# Shaping an antibody Fv against pyridoxine/pyridoxamine 5'-phosphate oxidase

The surface covered by this antibody Fv lay across helices, loops and a short stretch of strand on pyridoxine/pyridoxamine 5'-phosphate oxidase from Micrococcales. It mixed acidic and basic side chains with aromatic rings and exposed backbone. All structures and binding outcomes described here were computed by a structure prediction model, and none was measured.

Target sequence: MTLDPQDRAAIAAHVREEGRGIVATVTPDGEPEAALVGITALDDGTLIFNVVPWARKLANIEANGRAAVVVGTTARVSVQFEGAATITEGDEAEHFAAEFERLMPGSKSRYEGYEVVVVRPEWLRVYDVSHRPPLVVEAAW

Starting Fv: VH: EVQLQQSGAELVRPGASVKLSCTASGFSITSVFMHWVKQRPEQGLEWIGRIDPRYGETEYDPSFQGKATITADTSSNTAYLELSSLTSEDTAVYYCTRTRKRGLVGMDYWGQGTSVTVSS VL: DIQMTQSPASLSASVGETVTITCRASGNIEHWFAWYQQKQGKSPQLLVYNANKLADGVPSRFSGSGSGTQYSLKINSLQPEDFGSYYCQHLLEDYPRTFGGGTKLEVK

Co-folded model of the target and the binder:
Amino acid sequence: MTLDPQDRAAIAAHVREEGRGIVATVTPDGEPEAALVGITALDDGTLIFNVVPWARKLANIEANGRAAVVVGTTARVSVQFEGAATITEGDEAEHFAAEFERLMPGSKSRYEGYEVVVVRPEWLRVYDVSHRPPLVVEAAW
Amino acid sequence: EVQLQQSGAELVRPGASVKLSCTASGFSITSVFMHWVKQRPEQGLEWIGRIDPRYGETEYDPSFQGKATITADTSSNTAYLELSSLTSEDTAVYYCTRTRKRGLVGMDYWGQGTSVTVSS
Amino acid sequence: DIQMTQSPASLSASVGETVTITCRASGNIEHWFAWYQQKQGKSPQLLVYNANKLADGVPSRFSGSGSGTQYSLKINSLQPEDFGSYYCQHLLEDYPRTFGGGTKLEVK
């Protein structure tokens, strides 16, 4: 019942069930910014989302290569991720775009101009409010 | 050096069909969308449609449905435009062009154009 | 379908003048938008992509602006090589990628 942060496939399944998350990035000047995105995950824990090419989060990721993600904002179980963010290119972008579309039918990852971003978490926290007090478990990946 | 090289001018009779080609060099057509654009004499640009050569998926302007067929051959790095049931309204220059799949929203390279003349 | 209304259809100007060409979309297209230049007898060339970014090799006297449904191309200090036709285009996914009607920029 409690989601194990060491079980990457289970974490990924939770991300896929939620399908949306909040991505936080930081400007070159250190200012926080956040936005709602459609997001999915591979069984190895890699997070995938796409954005329009003029999105502010792309400039932020280009500048510092970092992102935080929260999934399950309306669920009893939320997961917080922190890690490296990469704007994918070339054959790598095609691979992740294809995986995103396979996992999220009707997505825009192959649409003209869209950028495909991956986040590789280095740390996460599972917060389960179905318990009193809430269960909080963390992992480093 | 990105180039789009189009086939030569066509003189055809009404009711016939014609197939134009556009061969890419300097990139693989599987990495882009390939588009076709029509320009009648002294007129503006009309978008015909596009293909994603990697997946074979096409999209057309409704006014070209049934008139135009866009295909691609990834092994020869070539896109094609076939026009059927030709009339005088099909007399135009036909351009091939591309759009990138990532980042840049615009037709960044164009072929030299192929003149099609439909005459009785 | 999204219609692109480009104005003016023709424009006369002298070298050194500043001109503005406008394009209005019948629906919201955000930054799925580009400007092209076509010189007489030549293929079109990309001037502006993503609504406001200059293509490689385009002089800084060109600028694109706008969002939503209203877009402009501004040319500061016209040069002899700037005369020709200009086209706007939307590239919004799932709609025909229609062009504006064009603007013929002629020397006065």
């Amino acid at each position: 019942m409690t989601l194990d942060p060491q079980d990457r496939a289970a974490i990924a399944a939770h991300v896929r069930e939620e399908g949306r998350g909040i991505v936080a990035t930081v400007t070159p000047d250190g200012e926080p910014e956040a936005a709602l995105v459609g997001i999915t995950a591979l069984d190895d824990g890699t997070l995938i989302f796409n954005v329009v090419p003029w999105a502010r989060k792309l400039a932020n990721i280009e500048a510092n290569g970092r992102a935080a993600v929260v999934v399950g904002t309306t669920a009893r179980v939320s997961v917080q991720f922190e890690g490296a963010a990469t704007i994918t290119e070339g054959d790598e972008a095609e691979h992740f775009a294809a995986e995103f579309e396979r996992l999220m039918p009707g997505s825009k990852s192959r649409y003209e101009g869209y950028e495909v971003v991956v986040v590789r978490p280095e740390w996460l926290r599972v917060y389960d409010v179905s318990h009193r007090p809430p269960l909080v478990v963390e992992a480093a990946w | 050096e990105v180039q789009l090289q189009q086939s030569g001018a066509e003189l055809v009779r009404p009711g016939a069909s014609v197939k134009l080609s556009c061969t890419a060099s300097g990139f693989s057509i599987t990495s882009v969308f390939m588009h076709w654009v029509k320009q009648r004499p002294e007129q503006g640009l009309e978008w015909i449609g596009r293909i994603d050569p990697r997946y074979g998926e096409t999209e057309y302007d409704p006014s070209f449905q049934g008139k135009a067929t866009i295909t691609a051959d990834t092994s020869s790095n070539t896109a094609y435009l076939e026009l059927s049931s030709l009339t005088s309204e099909d007399t135009a220059v036909y351009y091939c062009t591309r759009t990138r799949k990532r980042g840049l929203v615009g037709m960044d390279y164009w072929g030299q154009g192929t003149s099609v003349t439909v005459s009785s | 379908d999204i219609q692109m209304t480009q104005s003016p259809a023709s424009l006369s100007a002298s070298v050194g003048e500043t001109v503005t060409i406008t394009c209005r979309a019948s629906g919201n297209i955000e930054h799925w938008f580009a400007w092209y230049q076509q010189k007489q007898g030549k293929s079109p060339q990309l001037l502006v992509y993503n609504a406001n970014k200059l293509a490689d090799g385009v002089p800084s006297r060109f600028s694109g602006s706008g969002s939503g449904t209203q877009y402009s191309l501004k040319i500061n200090s016209l040069q002899p090589e700037d005369f020709g036709s200009y086209y706007c285009q939307h590239l919004l996914e799932d709609y025909p990628r229609t062009f504006g009607g064009g603007t013929k920029l002629e020397v006065k």

Residues are numbered sequentially along each chain, without an antibody numbering scheme, and those labelled heavy or light belong to the binder. At the start, the heavy chain met target E94 and the stretch from R110 to E115, while the light chain lay against target V52, W54, Y111 and Y114. Each candidate was made from the current lead, initially this Fv, and compared with it.

## Heavy R102S + light E93Q

With heavy R102S + light E93Q, the candidate was far less likely to bind, by the model. Heavy R102, in CDR-H3, had formed a salt bridge with target E94 and rested against E115. Light E93, in CDR-L3, had touched target Y111 while sitting near the like charge of E112.

The model could not place the candidate reliably, so its new contacts were unknown. Serine lacks the reach and charge of arginine, which suggested the lost salt bridge as a cause, although the two replacements were not separated. The starting Fv remained the current lead.

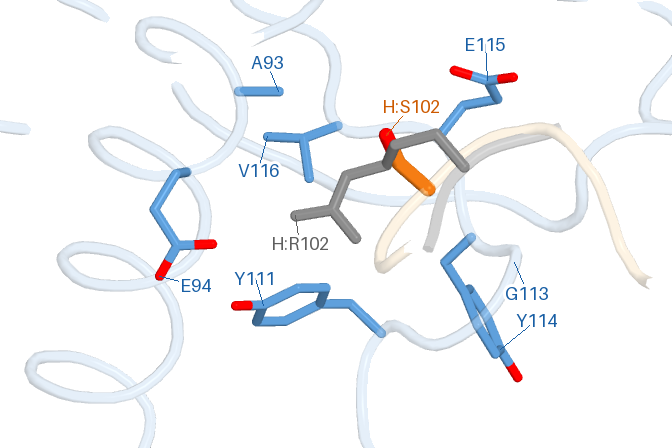
Heavy R102S near target E94, G113 and E115, with the old side chain in gray, the new one in orange and target residues in blue. Each close-up shows one of several predicted models, with close polar atoms joined by dashes; the description keeps to bonds found in a majority of the models.

## Heavy R100F + light H31F

The pair heavy R100F + light H31F was expected to give a much weaker binder. Heavy R100, in CDR-H3, had only grazed target E112 and G113, and light H31, in CDR-L1, had leaned on target W54. Again no dependable pose emerged. The old contacts did little to explain so large a drop, though removing a positive charge near an acidic surface may have contributed. Neither replacement was kept.

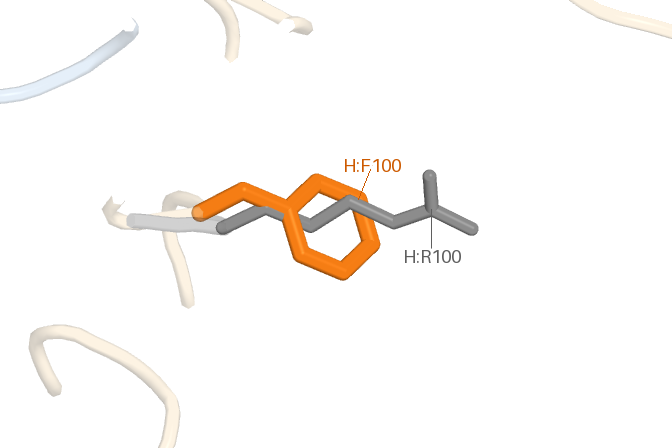
Heavy R100F, with no target residue near enough to be drawn.

## Heavy R100Y + heavy R102N

Heavy R100Y + heavy R102N left the Fv far less likely to bind, by the model, and the pair was dropped. Both CDR-H3 arginines became neutral, removing the one that skimmed target E112 and G113 and the one that paired with E94. The resulting pose was too uncertain to read. Every candidate lacking either arginine had lost its pose, consistent with a need for positive charge in this loop, but neither position had been changed alone.

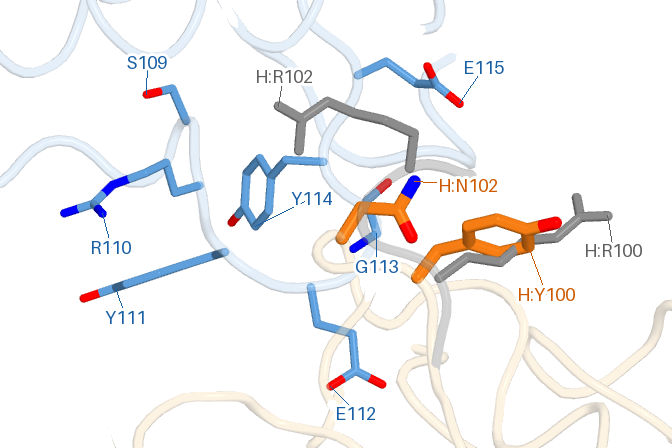
Heavy R102N and R100Y, laid onto the earlier design's pose, beside target residues S109 to E115.

## Heavy E57G + light L91F

A weaker binder was expected from heavy E57G + light L91F. Heavy E57, in CDR-H2, had formed a salt bridge with target R110, whereas glycine made no lasting contact. Light 91, in CDR-L3, only brushed target E112 as either leucine or phenylalanine.

Light R97 gained a salt bridge to target E112, but hydrogen bonds were lost from light W32 to that residue's backbone and from light D94 to target Y111. The losses apparently outweighed the gain, and the current lead stood.

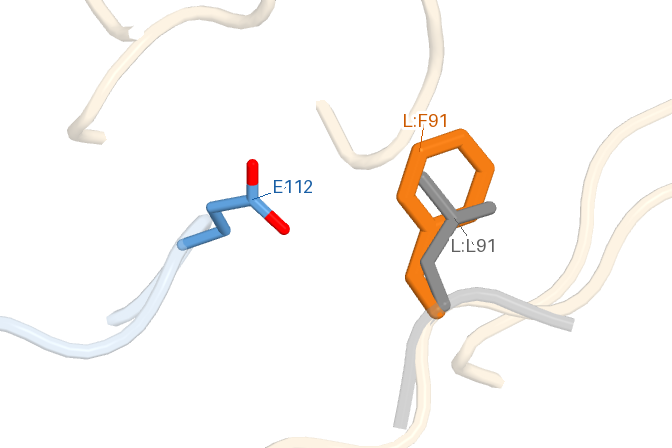
Light L91F beside target E112.

## Heavy F33T + heavy R54K

The candidate carrying heavy F33T + heavy R54K was more likely to bind, by the model. In CDR-H1, heavy F33 had pressed its ring against target E112, and threonine instead gave that residue a hydrogen bond. A hydroxyl is a more natural partner for a carboxylate than a nonpolar ring is.

In CDR-H2, heavy R54 had formed a salt bridge with target E94, while lysine found no regular partner. Heavy R102 also gained a hydrogen bond to the backbone of target Y114. The contacts pointed toward threonine as the helpful change, without isolating it. Both replacements passed into the current lead.

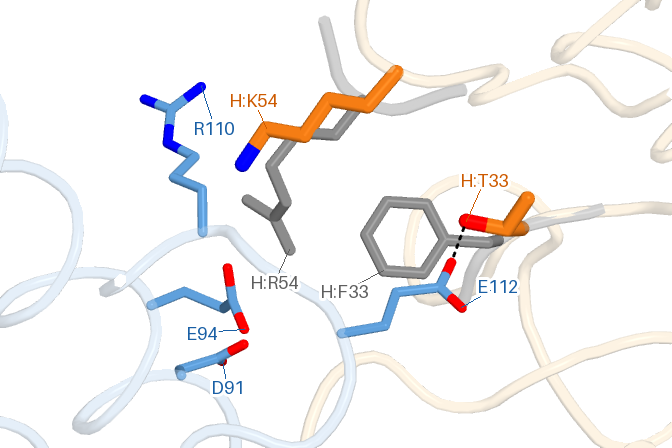
Heavy F33T and R54K with target D91, E94, R110 and E112.

## Heavy Y55F + heavy V105P

Heavy Y55F + heavy V105P was expected to be a weaker binder and was set aside. Heavy 55, in CDR-H2, stayed against target R110 without its hydroxyl. In CDR-H3, heavy V105 had lightly touched target P53, W54 and G113, and proline settled against P53. Light E30 newly met target W54, and light W32 met P53 and G113.

These added contacts did not explain the decline. Proline may have constrained the loop unfavorably, or the tyrosine hydroxyl may have mattered.

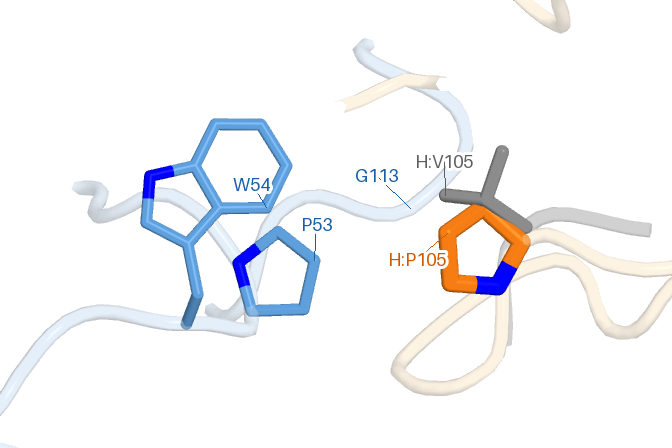
Heavy V105P among target P53, W54 and G113.

## Heavy Y55R + heavy T99I

After heavy Y55R + heavy T99I, the Fv was about as likely to bind as before, by the model. Like the tyrosine, heavy R55 lay against target R110. It added a salt bridge to target E101, but also brought two positive charges together.

In CDR-H3, heavy 99 traded its hydrogen bond to target E112 for a nonpolar contact, while heavy H35 gained a hydrogen bond and light R97 a salt bridge to that glutamate. Gains and costs seemed to cancel, and the current lead was unchanged.

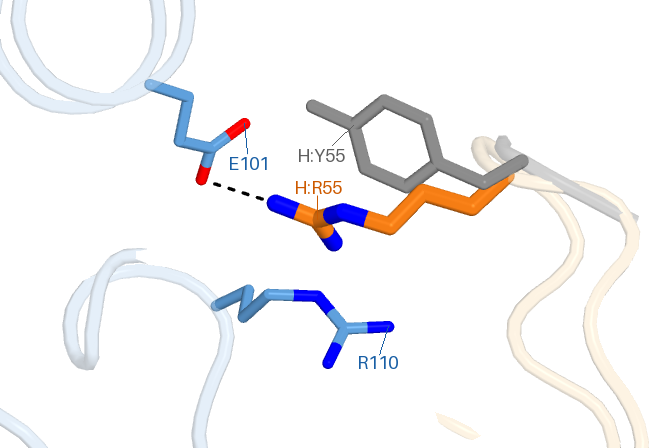
Heavy Y55R near target E101 and R110, with the old binder laid onto the new pose.

## Heavy T33S + heavy K54L

Expected binding was essentially unchanged by heavy T33S + heavy K54L. Serine preserved the hydrogen bond from heavy 33 to target E112, suggesting that the hydroxyl counted for more than threonine's methyl group. Neither lysine nor leucine at heavy 54 engaged the target consistently. The candidate was not carried forward.

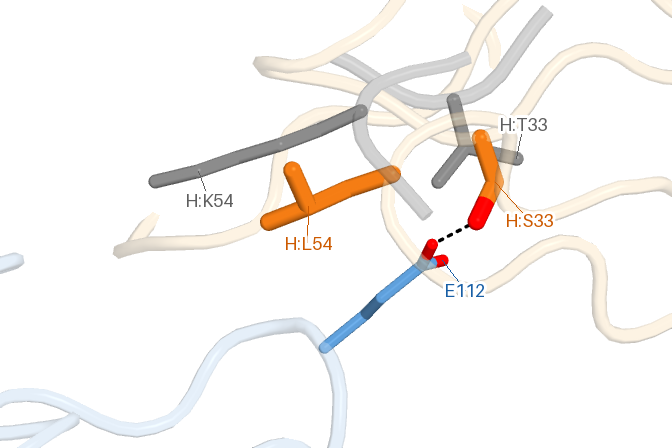
Heavy T33S and K54L, with target E112.

## Heavy T33Y + light L92I

Heavy T33Y + light L92I made the candidate less likely to bind, by the model. The hydrogen bond from heavy 33 to target E112 gave way to a ring contact, and the tyrosine bonded to the backbone of target R110 instead. Light 92, in CDR-L3, had no persistent target contact in either form. Together with the phenylalanine and serine results, this suggested that heavy 33 suited a short side chain able to place a hydroxyl on the glutamate. The current lead was retained.

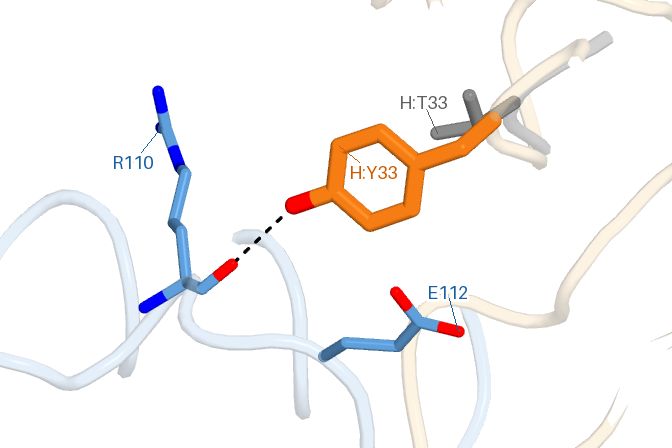
Heavy T33Y beside target R110 and E112.

## Heavy M107F + light E93Y

Neither a stronger nor a weaker binder was expected from heavy M107F + light E93Y. Heavy 107, in CDR-H3, made no sustained target contact before or after. Tyrosine at light 93 kept the contact with target Y111 and removed the like charge near E112, to which light R97 gained a salt bridge. The contacts did not reveal why this brought no benefit, and both replacements were left behind.

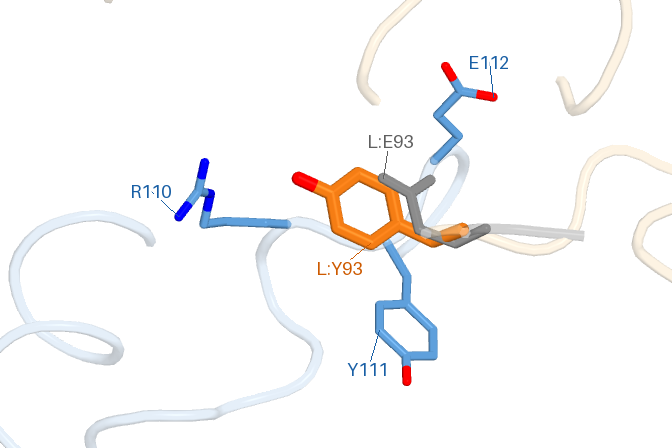
Light E93Y near target R110, Y111 and E112.

## Heavy T99A + light E93F

Heavy T99A + light E93F yielded what was expected to be a stronger binder, and it became the current lead. Phenylalanine at light 93 removed the charge conflict with target E112 and extended the contact from Y111 to K108 and Y114. An aromatic ring suits tyrosines and the hydrocarbon stem of a lysine.

Heavy A99 touched target E112 without threonine's hydrogen bond, and heavy H35 supplied one, as it had alongside isoleucine. Target E101 also gained a salt bridge from heavy K54 and a hydrogen bond from heavy Y55. Since the tyrosine candidate had also removed the charge at light 93, charge relief alone seemed insufficient. Broader ring contact, the smaller heavy 99, or both may have helped.

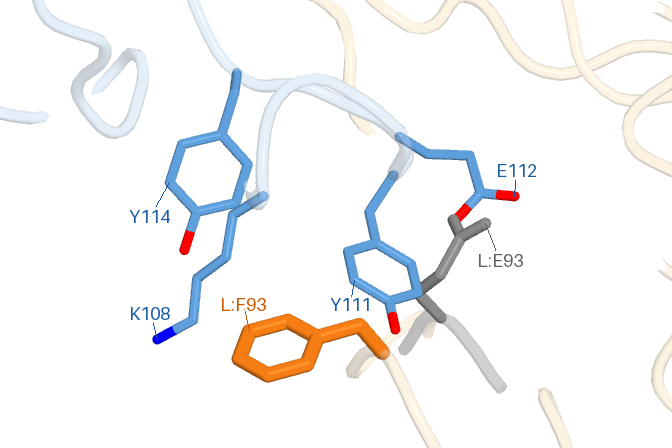
Light E93F among target K108, Y111, E112 and Y114.

## Heavy T33S + heavy G103A

By the model, heavy T33S + heavy G103A was far less likely to bind. Serine maintained the contacts of heavy 33 with target E112, and heavy 103, in CDR-H3, kept its backbone hydrogen bond to target G113. Elsewhere, heavy K54 and heavy R102 lost salt bridges to target E101, and heavy R102 left target S109.

Serine had been tolerated earlier, so suspicion fell on alanine. Glycine permits backbone shapes and close approaches that even a methyl group can hinder. The pair was discarded.

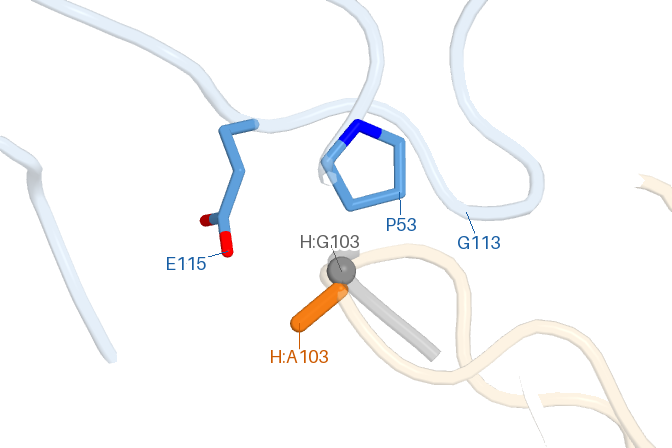
Heavy G103A near target P53, G113 and E115.

## Heavy S31R + heavy L104I

With heavy S31R + heavy L104I, the Fv was expected to be a stronger binder. Heavy S31, in CDR-H1, had made no stable contact, whereas arginine formed a salt bridge with target D91 and lay against E94. Heavy 104, in CDR-H3, merely grazed target G113 in both forms. A long, positive side chain reaching the acidic helix was the likelier source of the gain. Both replacements joined the current lead.

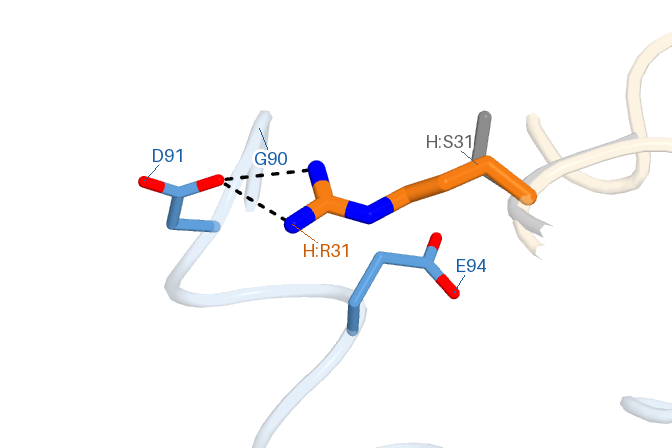
Heavy S31R beside target G90, D91 and E94.

## Heavy R50K + heavy V105I

The model found heavy R50K + heavy V105I far less likely to bind. Lysine preserved the salt bridge from heavy 50, in CDR-H2, to target E112, while heavy 105 shifted from target W54 to G113. Heavy R31 lost its contact with target E94, heavy H35 its hydrogen bond to E112, and heavy K54 its salt bridge to E101.

These scattered losses suggested that two conservative replacements had disturbed the overall fit, though neither could be singled out. The current lead stayed in place.

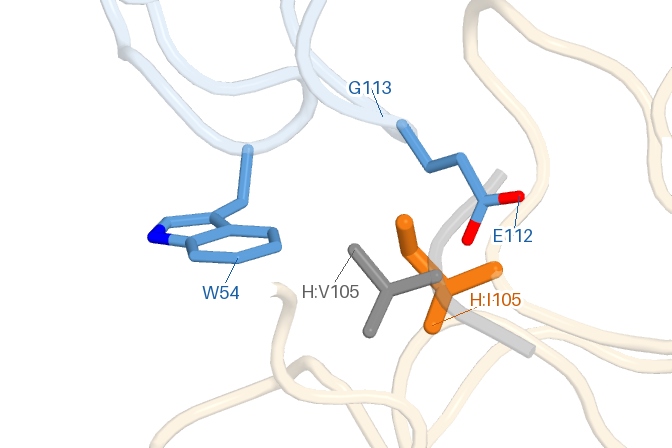
Heavy V105I with target W54, E112 and G113.

## The resulting design

The best design combined heavy S31R + F33T + R54K + T99A + L104I with light E93F. It had a confidently predicted interface and was expected to be a much stronger binder than the starting Fv.

Final Fv: VH: EVQLQQSGAELVRPGASVKLSCTASGFSITRVTMHWVKQRPEQGLEWIGRIDPKYGETEYDPSFQGKATITADTSSNTAYLELSSLTSEDTAVYYCTRARKRGIVGMDYWGQGTSVTVSS VL: DIQMTQSPASLSASVGETVTITCRASGNIEHWFAWYQQKQGKSPQLLVYNANKLADGVPSRFSGSGSGTQYSLKINSLQPEDFGSYYCQHLLFDYPRTFGGGTKLEVK

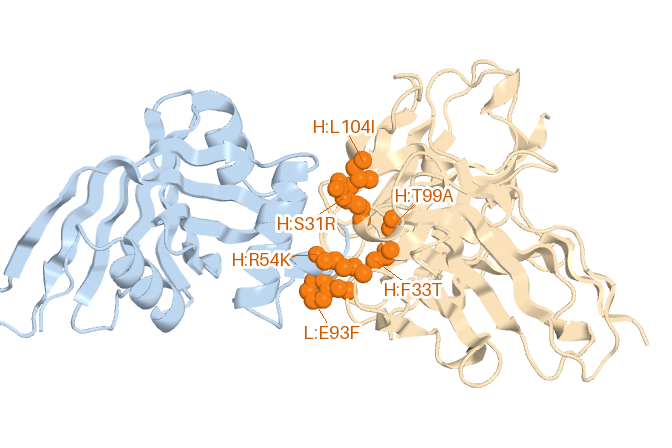
The whole final complex, with the target in pale blue, the binder in pale orange and side chains that differ from the start as orange spheres.

## What this target wants from a binder

The predictions favored a polar cradle for target E112, with a small hydroxyl side chain at heavy 33, histidine at heavy 35, and arginines at heavy 50 and light 97. They favored long, positive side chains along the acidic helix: heavy R31 for target D91, heavy R102 for E94 and E101, and heavy K54 for E101. Target R110 was met by acidic heavy E57 and aromatic heavy Y55.

The backbone of CDR-H3 bonded to target G113 and Y114, with arginine preferred at heavy 100, glycine at heavy 103 and valine at heavy 105. Aromatic light H31, W32 and F93 covered the target patch of V52, W54, K108, Y111 and Y114, while light D94 hydrogen-bonded to Y111.

The predictions argued against neutralizing the CDR-H3 arginines, removing the acid opposite target R110, placing a large ring at heavy 33, and enlarging heavy G103. Because replacements came in pairs, each preference remained an inference about modelled binding.